# Nanobody mutations against a STAS/SEC14 domain-containing protein

Target, a STAS/SEC14 domain-containing protein from *Pseudoalteromonas xiamenensis*: MPHRERPFFYTTEFEKESLLLRAKATGHGKAEEVKQMFDVLTLIAKENNLTKLLINVEELTLDYSSEKMIDILYHIEQQHLDISIARIINQNEFKNDLIELFAEKHNLKIKNFTCEAPAIEWLNSQ

Starting nanobody, numbered sequentially along the chain: QVQLQESGGGLVQPGGSLRLSCAASGDILRILQMGWYRQAPGHQRELVAVKTDGLPPSYTESVKGRFTISRDNARKMVYLQMNSLKPEDTAVYYCNAVIQQLRGGKYVSAMYWGQGTQVTVSS

Co-folded model of the target and the binder:
């Protein structure tokens, strides 16, 4: 296996009172690992009629090209999900602008935030 | 530290049943999520079933109605009951868990994987 500085992993937690699915992703994520994380999270959300997903990606490095990132966004779009996705980012995470631009152009409920409070407020308004 | 160990794999005929077990050991405060993944030769690892604390289990479509995930939180065990097995179910099955620990008075969480157990469905 190739050597990596920090292996990819994520954690998931359900907040029952707010019906919020939380995740935190950490490390150097390859395209297939990040895609699988989204597939797992969206499966959980769809089967439980959850519409609010908050993903902390402050410690996640997207270890793949922008072309693969766009492929993952098209994959999410093609599932026609009734799910809003708030991403908590560090200002140093690359391609954050591309993700928001794609979401706006394709009318996807995916948005970046630097703080949880505004993210939760946005999720609750959708 | 935290270790996950699968057992219960083996060779079974089509239509048969197997029960996989996964034991979690080490410094574990709480198990937030447990699941089973599988990987067949030449394929990527795929989700089979997942149980998130506070939610009913979720299953990938190809196993719904045939497989059942269950948990014993007191013993830190998770099980996968596999019924009506098909040759397509042949794979190495991996246990996966998101585990909360108490480190220096703070809660921390991380994801762990087992080493896998082989399931072969063949006539």
């Amino acid at each position: 296996m190739p050597h990596r500085e920090r292996p990819f992993f994520y954690t998931t937690e359900f907040e029952k009172e707010s019906l919020l699915l939380r995740a935190k992703a950490t490390g150097h994520g390859k395209a297939e690992e990040v895609k699988q994380m989204f597939d797992v999270l969206t499966l959980i959300a769809k089967e439980n009629n959850l519409t609010k997903l908050l993903i902390n990606v402050e410690e996640l490095t997207l270890d793949y090209s922008s072309e693969k990132m766009i492929d993952i966004l098209y994959h999410i779009e093609q599932q026609h999900l009734d799910i809003s996705i708030a991403r908590i980012i560090n200002q140093n995470e690359f391609k954050n602008d591309l993700i928001e631009l794609f979401a706006e152009k394709h009318n996807l409920k995916i948005k970046n935030f630097t703080c949880e409070a505004p993210a939760i407020e946005w999720l609750n308004s959708q | 530290q935290v270790q996950l160990q699968e057992s219960g794999g083996g060779l079974v005929q089509p239509g048969g049943s197997l029960r996989l077990s996964c034991a979690a050991s080490g410094d574990i405060l709480r198990i937030l999520q447990m699941g089973w993944y599988r990987q067949a030769p030449g394929h990527q690892r795929e989700l089979v079933a997942v149980k998130t604390d506070g939610l009913p289990p979720s299953y990938t479509e190809s196993v719904k109605g045939r497989f059942t995930i269950s948990r014993d939180n007191a013993r830190k065990m998770v099980y996968l009951q596999m019924n009506s097995l098909k040759p397509e179910d042949t794979a190495v099955y991996y246990c996966n868990a998101v585990i909360q620990q108490l480190r220096g008075g703070k809660y921390v969480s991380a994801m762990y994987w087992g080493q896998g157990t082989q399931v072969t469905v063949s006539s």

None of these binders has been made or assayed, so every structure and binding effect is a prediction.

## Mutant 1

Gly54Ser/Ala110Trp changes the starting binder, the first template. Gly54 in CDR2 grazes target Phe14, and Ala110 in CDR3 grazes target Phe9 and Thr11. Once these mutations are in the sequence, predicted affinity is lower, and they are dropped.

Ser54 hydrogen-bonds to the target's Phe14 backbone and Trp110 meets target Pro7. However, binder Arg45 and Ser58 lose their hydrogen bonds to the target helix at Gln36 and Glu47, which may outweigh the gains.

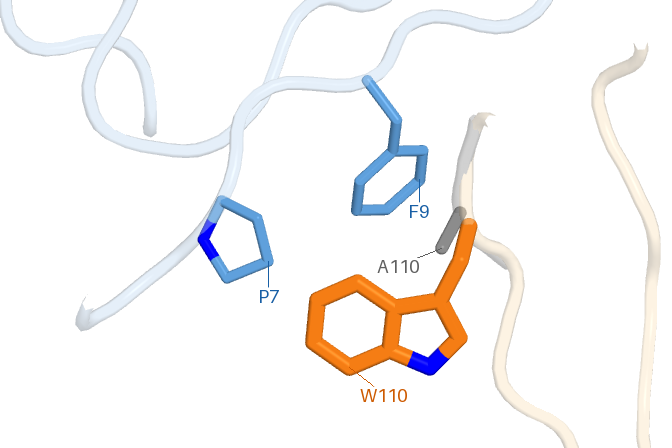
Ala110Trp near target Pro7 and Phe9, with the old binder overlaid on the new pose (old side chain gray, new orange, target residues blue). Here and below, any dashes link polar atoms that lie close in one sampled model; the text counts only contacts that most of the models share.

## Mutant 2

Leu32Ser/Gly54Arg replaces CDR1's Leu32, which brushes target Thr12, and the glycine beside target Phe14. The predicted call: worse, so the template stays.

Arg54 forms a salt bridge with target Glu13, but Ser32 makes no lasting contact and binder Ser58 loses its bond to target Glu47. The new charge pair apparently cannot compensate.

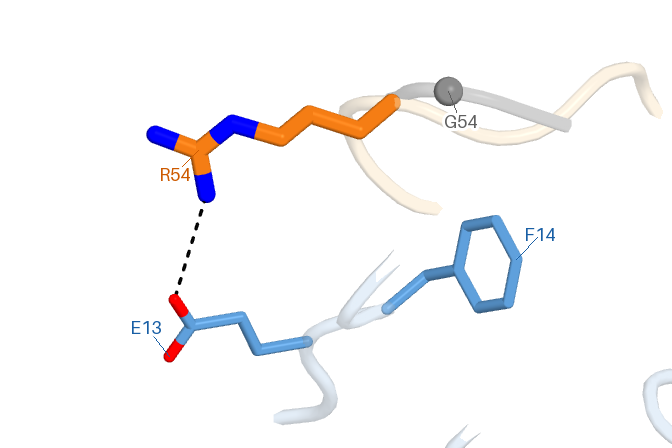
Gly54Arg with target Glu13 and Phe14.

## Mutant 3

Leu32Pro/Gly54Asp alters the same light contacts with target Thr12 and Phe14. In this variant, the modelled interaction is greatly weakened, and neither mutation is kept.

Neither new residue holds the target, and the binder slips, losing hydrogen bonds to target Gln36 and Glu47. Proline may distort CDR1, while aspartate brings a negative charge toward target Glu13.

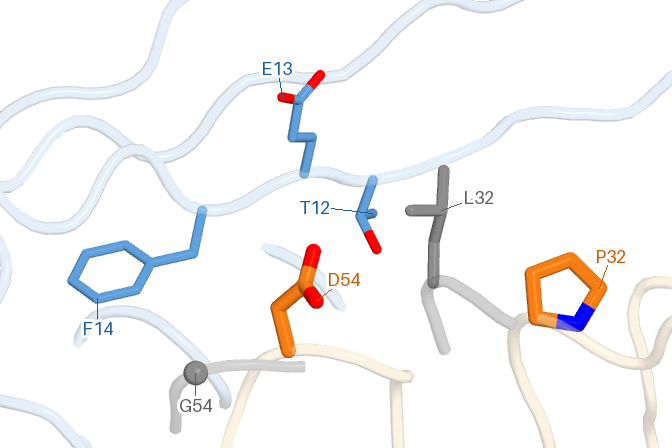
Gly54Asp and Leu32Pro with target Thr12, Glu13 and Phe14.

## Mutant 4

Gly54Gln/Met111Phe pairs the glycine near target Phe14 with a CDR3 methionine resting on target Phe9 and Tyr10. With both mutations in place, affinity is expected to fall, and the template stands.

Gln54 lies against target Glu13 and Phe111 against target Phe8 and Tyr10. Binder Val98 moves from target Thr11 to Phe9, and the bonds to target Gln36 and Glu47 disappear. The rigid ring may fit less well than flexible methionine.

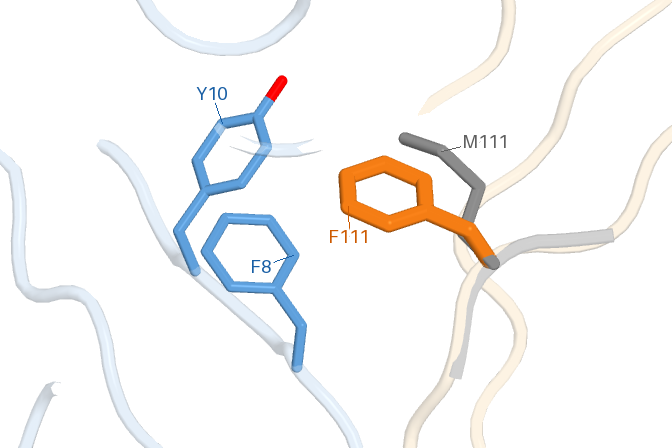
Met111Phe with target Phe8 and Tyr10, the old binder overlaid on the new pose.

## Mutant 5

Thr52Leu/Gly54Ser/Tyr59Gly/Ser109Ala changes three CDR2 residues that skim the target: Thr52 at Phe14 and Ile44, Gly54 at Phe14, and Tyr59 at Leu43 and Glu47. In CDR3, Ser109 rests on target Thr11. The computed call: worse, and the set is discarded.

Leu52 reaches target Thr12, but Ser54, Gly59 and Ala109 make only glancing contact. Binder Val98 leaves target Thr11, and the Gln36 and Glu47 hydrogen bonds go again. Every mutant so far replaces Gly54, so this loop may need glycine's flexibility.

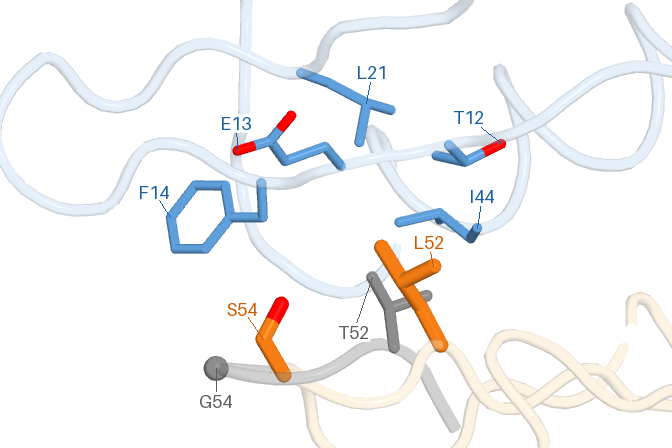
Thr52Leu and Gly54Ser with target Thr12, Glu13, Phe14, Leu21 and Ile44.

## Mutant 6

Leu32Pro/Asp53Ser replaces binder residues at the fringes of target Thr12 and Phe14, respectively. The variant's predicted interaction is much weaker, and it is set aside.

Pro32 loses touch with the target, Ser53 remains marginal, and binder Ser58 trades its hydrogen bond to target Glu47 for simple contact. These small changes hardly explain the drop, though the proline shared with mutant 3 is a suspect.

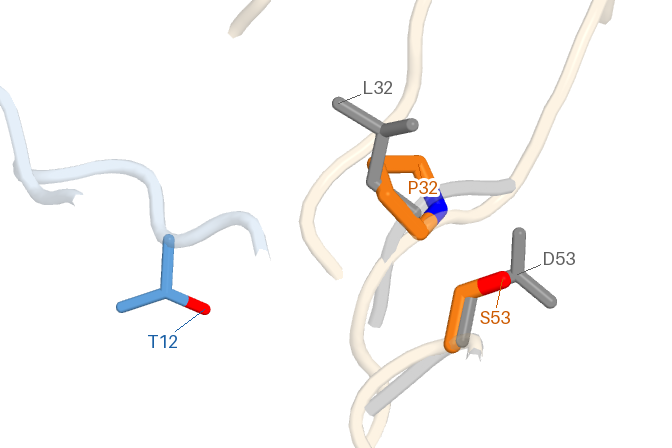
Asp53Ser and Leu32Pro with target Thr12.

## Mutant 7

Asp53Glu/Pro56Asp/Ser109Arg/Ala110Leu spans two loops. Asp53 and Pro56 graze target Phe14 and Asn48, Ser109 rests on target Thr11, and Ala110 skims target Phe9 and Thr11. Once these are in the sequence, predicted affinity is far lower, so the template is unchanged.

No reliable binding arrangement emerges. Losing proline's constraint or crowding the target strand could contribute, but there are no contacts to judge by.

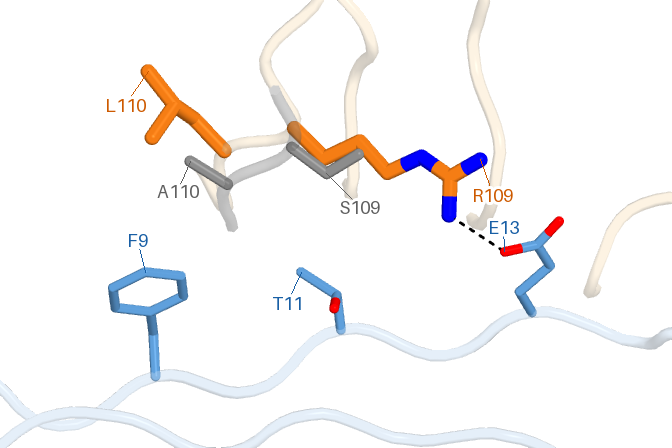
Ser109Arg and Ala110Leu with target Phe9, Thr11 and Glu13.

## Mutant 8

Asp53Glu/Val98Gln lengthens the acid near target Phe14 and replaces a CDR3 valine lying against target Thr11. The predicted call: better, and this becomes the template.

Gln98 keeps the Thr11 contact and hydrogen-bonds to the target's Tyr10 and Thr12 backbone and the Thr12 side chain. An amide can both donate and accept hydrogen bonds, which suits an exposed strand. Glu53 remains peripheral, making glutamine the likelier contributor, although it is not tried alone.

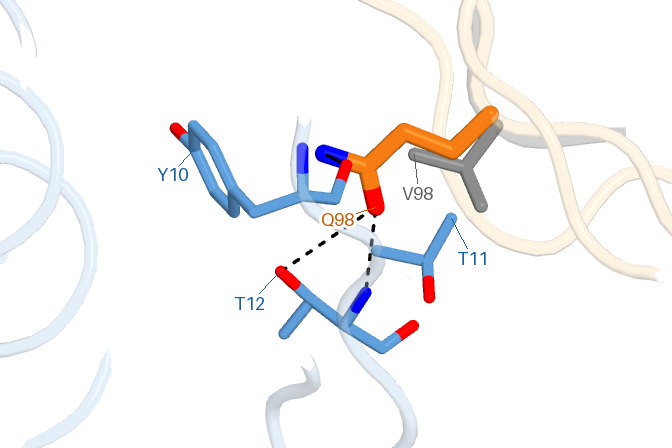
Val98Gln with target Tyr10, Thr11 and Thr12.

## Mutant 9

The mutations are Leu32His/Leu55Tyr/Tyr59Arg/Gln98Trp. In the template, Leu32 now contacts target Thr11, CDR2's Leu55 nestles among target Phe14, Asn48 and Leu50, Tyr59 skims target Leu43 and Glu47, and Gln98 bonds to the strand. In this variant, the modelled interaction is weakened, and the mutations are dropped.

The binder docks differently: His32 meets target Val40 and Ile44, Tyr55 meets target Asp39 and bonds to Gln79, Trp98 lies on target Tyr10, and Arg59 is free. Giving up both the leucine's niche and the glutamine's bonds probably undermines the original arrangement.

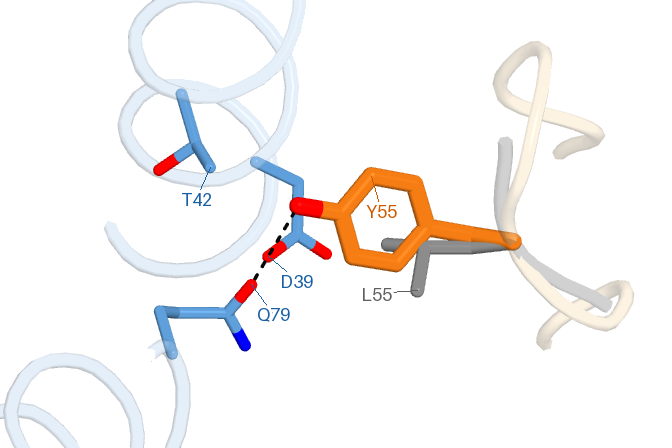
Leu55Tyr with target Asp39, Thr42 and Gln79, the old binder overlaid on the new pose.

## Mutant 10

Gln98Ser/Ser109Gln swaps two CDR3 side chains. Both touch target Thr11, and Gln98 also bonds to target Tyr10 and Thr12. With the swap in place, expected affinity is lower, so mutant 8 remains the template.

Gln109 bonds to target Thr11 and Glu13, and binder Arg30 pairs with Glu13. Ser98 keeps only the Thr11 contact, seemingly too short to reach the strand's backbone. Hydrogen bonds elsewhere do not appear to substitute.

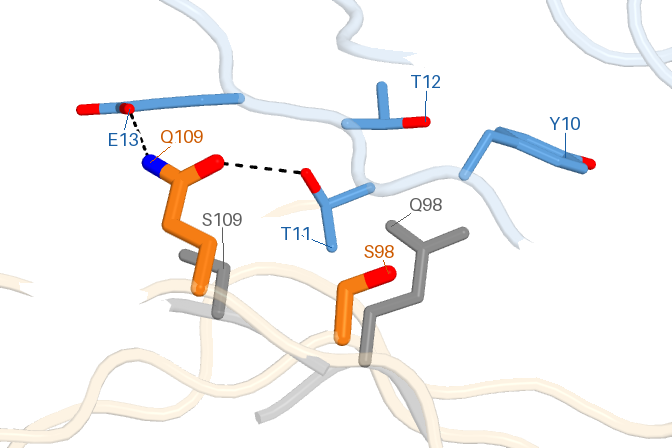
Gln98Ser and Ser109Gln with target Tyr10 through Glu13.

## Mutant 11

Ser58Thr/Gln100Arg/Tyr107Val/Ala110Glu alters CDR2's Ser58, which touches target Leu43 and bonds to Glu47. In CDR3, Gln100 and Tyr107 have no consistent partners, and Ala110 grazes target Phe9 and Thr11. The computed call: better, and all four mutations enter the template.

Thr58 gives up the hydrogen bond but fits against target Leu43, Ile44 and Glu47, plausibly helped by its extra methyl. Arg100 forms a salt bridge with target Glu13, Glu110 lies against target Phe9, and Val107 stays clear. Added packing and charge pairing may both help.

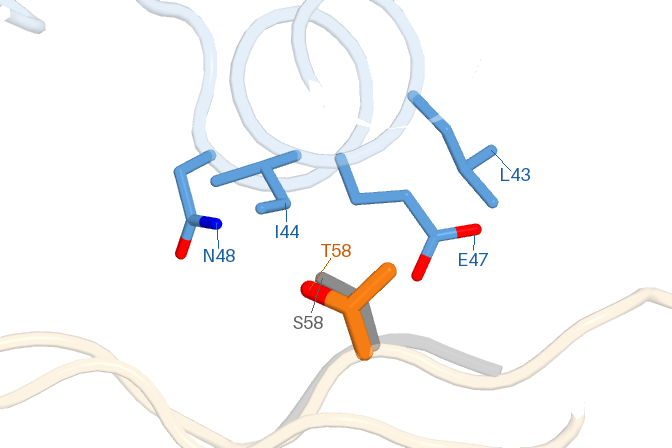
Ser58Thr with target Leu43, Ile44, Glu47 and Asn48.

## Mutant 12

Glu53Tyr/Gln98Asn replaces the acid skimming target Phe14 and shortens the glutamine, which in this template touches target Thr11 and bonds to Thr12. The variant's predicted interaction is greatly weakened, and it is not kept.

Tyr53 stays peripheral, while Asn98 touches Thr11 without bonding to Thr12. Binder Leu32 and Glu110 also release target Thr11 and Phe9. Asparagine has the same amide on a chain one carbon shorter, suggesting that reach matters.

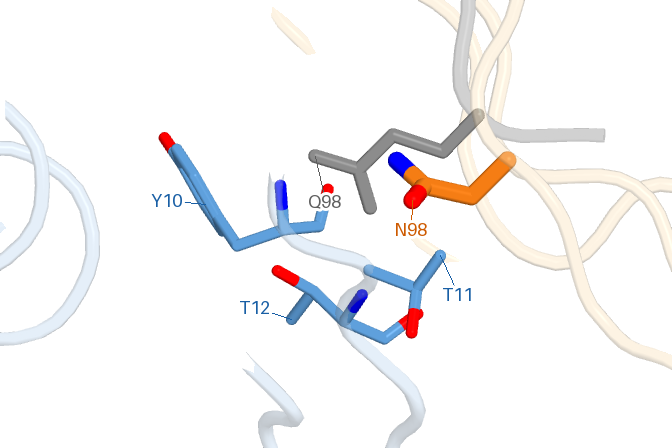
Gln98Asn with target Tyr10, Thr11 and Thr12.

## Mutant 13

Gly54Phe/Thr58Tyr/Gln98Ser/Met111Phe changes the glycine near target Phe14, the threonine against the target helix, the glutamine bonded to target Thr12, and the methionine on target Phe9 and Tyr10. Once these are in the sequence, computed affinity is far lower, and the template holds.

The complex has no trustworthy arrangement. The new rings may crowd the interface while serine forfeits the strand bonds, but this cannot be confirmed.

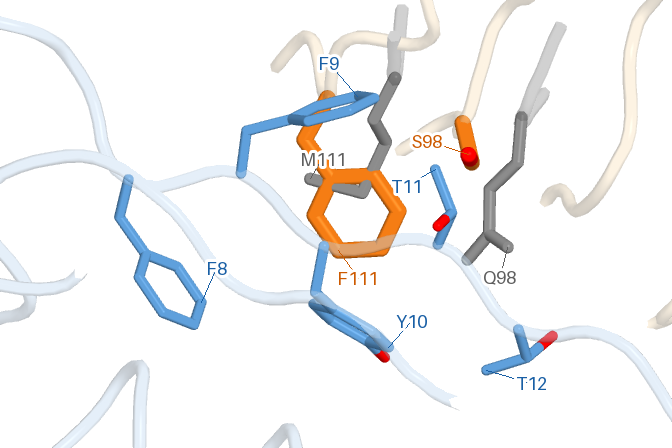
Met111Phe and Gln98Ser with target Phe8 through Thr12.

## Mutant 14

In Leu32Met/Glu53Thr/Pro56Val/Tyr59Pro, the outgoing Leu32 rests on target Thr11 and Glu13. The CDR2 residues only skim the target: Glu53 at Phe14, Pro56 at Asn48, and Tyr59 at Leu43 and Glu47. The predicted call: much worse, so none carries forward.

The binder moves. Met32 meets target Phe9, Val56 target Tyr10 through Thr12, and Pro59 target Ile44 and Glu47, while Thr53 is free. Binder Gln98 loses its side-chain bond to target Thr12, and Ser109 and Glu110 lose their strand contacts. Relocating a proline may reshape CDR2 and pull CDR3 out of position.

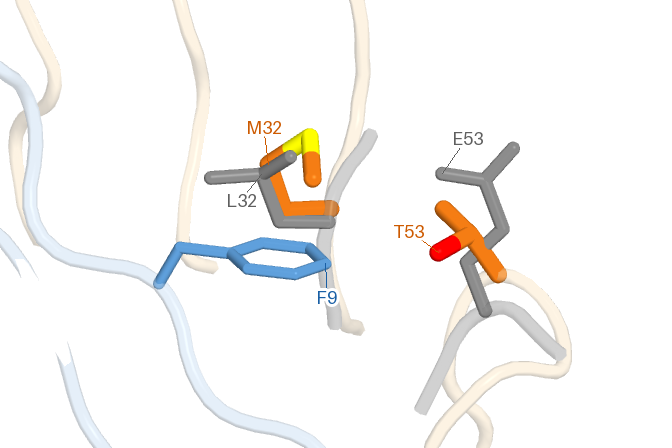
Leu32Met and Glu53Thr with target Phe9, the old binder overlaid on the new pose.

## Mutant 15

Thr58Ser/Gln98Val/Arg100Gln/Glu110Ala restores four starting residues. The outgoing side chains engage, respectively, the target's helix, Thr12, Glu13 and Phe9. In this variant, the modelled interaction is much weaker, and the template is retained.

Ser58 regains its bond to target Glu47 but loses Ile44, Val98 touches only target Thr11, Gln100 has no partner, and Ala110 recedes. Binder Glu53 and Val107 are still present, so the earlier gains probably depend on the four reverted positions as a group.

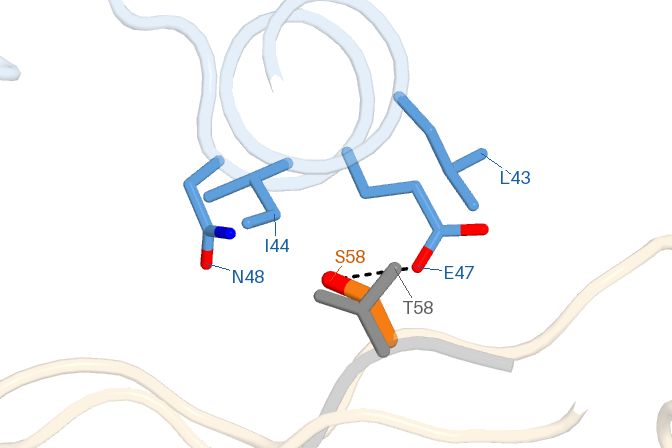
Thr58Ser with target Leu43, Ile44, Glu47 and Asn48.

## Mutant 16

Val50Arg/Leu55Arg replaces two CDR2 residues: Val50 against target Ile44, and Leu55 among target Phe14, Asn48 and Leu50. With both arginines in place, predicted affinity is far lower, and they are discarded.

No dependable docking is found. Although the target has acidic residues nearby, this patch is largely hydrophobic and probably cannot accommodate long, charged side chains.

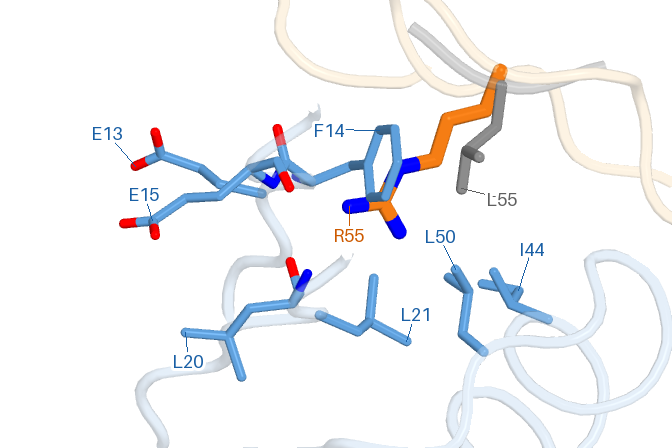
Leu55Arg with target residues including Phe14, Leu21, Ile44 and Leu50, the variant overlaid on the template's pose.

## Mutant 17

Leu32Glu/Leu55Tyr replaces the leucine on target Thr11 and Glu13 and the one among target Phe14, Asn48 and Leu50. The computed call: worse, leaving the template as it is.

The binder reorients much as in mutant 9. Its Glu32 meets target Val40 and Ile44, and Tyr55 touches target Asp39 and bonds to Gln79. Both mutants combine a polar residue at 32 with tyrosine at 55, so either could drive the move, which here occurs despite Gln98 being kept.

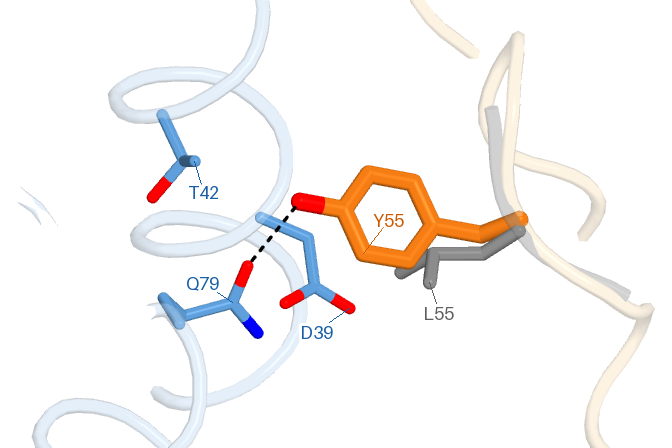
Leu55Tyr with target Asp39, Thr42 and Gln79, the old binder overlaid on the new pose.

## Mutant 18

Leu32Gly/Thr58Gly removes the side chains touching target Thr11 and Glu13 on the strand and Leu43, Ile44 and Glu47 on the helix. The variant's predicted interaction is greatly weakened, and it is dropped.

Gly32 detaches and Gly58 only skims the helix. Binder Arg45 and Gln98 lose backbone hydrogen bonds with target Gln36 and Thr12, and Leu55 releases target Leu50. The missing bulk seems to loosen the whole interface.

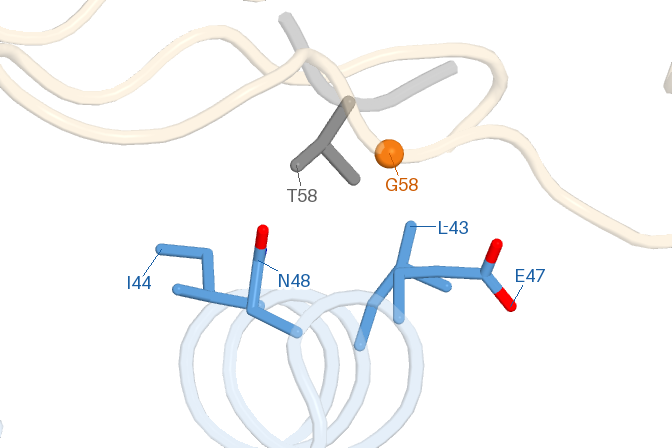
Thr58Gly with target Leu43, Ile44, Glu47 and Asn48.

## What this target wants

The best design is mutant 11, carrying Asp53Glu/Ser58Thr/Val98Gln/Gln100Arg/Tyr107Val/Ala110Glu. It is predicted to bind far better than the start, with a confidently modelled interface.

Final sequence: QVQLQESGGGLVQPGGSLRLSCAASGDILRILQMGWYRQAPGHQRELVAVKTEGLPPTYTESVKGRFTISRDNARKMVYLQMNSLKPEDTAVYYCNAQIRQLRGGKVVSEMYWGQGTQVTVSS

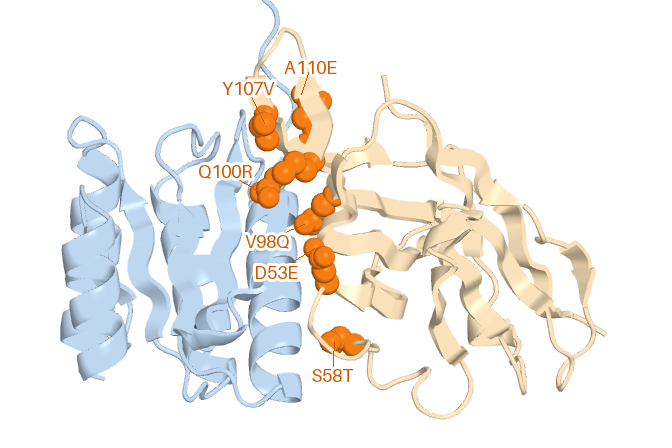
The final complex, target pale blue and binder pale orange, with side chains that differ from the start as orange spheres.

Along the target strand from Phe9 to Glu13, the predictions favor glutamine at binder position 98, long enough to hydrogen-bond to Thr12, and arginine at 100 to pair with Glu13. Binder Leu32, Ser109, Glu110 and Met111 supply the surrounding packing.

On the target helix and neighboring hydrophobic patch, they favor modest aliphatic side chains: binder Leu47 on Val40, Val50 on Ile44, and Leu55 among Phe14, Asn48 and Leu50. Threonine suits position 58, against target Leu43, Ile44 and Glu47. The framework completes the interface, with binder Tyr37 and Arg45 at target Gln36, Gln44 at target Glu32, and Lys64 forming a salt bridge with target Glu47.

The predictions disfavor replacing binder Leu32 or Gly54, shortening Gln98, moving CDR2's proline, putting arginines at 50 and 55, or placing aromatic rings at 55 or 111. Because every mutant combines mutations, these preferences are inferred from patterns. New contacts often accompany weaker predicted binding when existing ones are lost, and the favored designs add contacts while holding both strand and helix.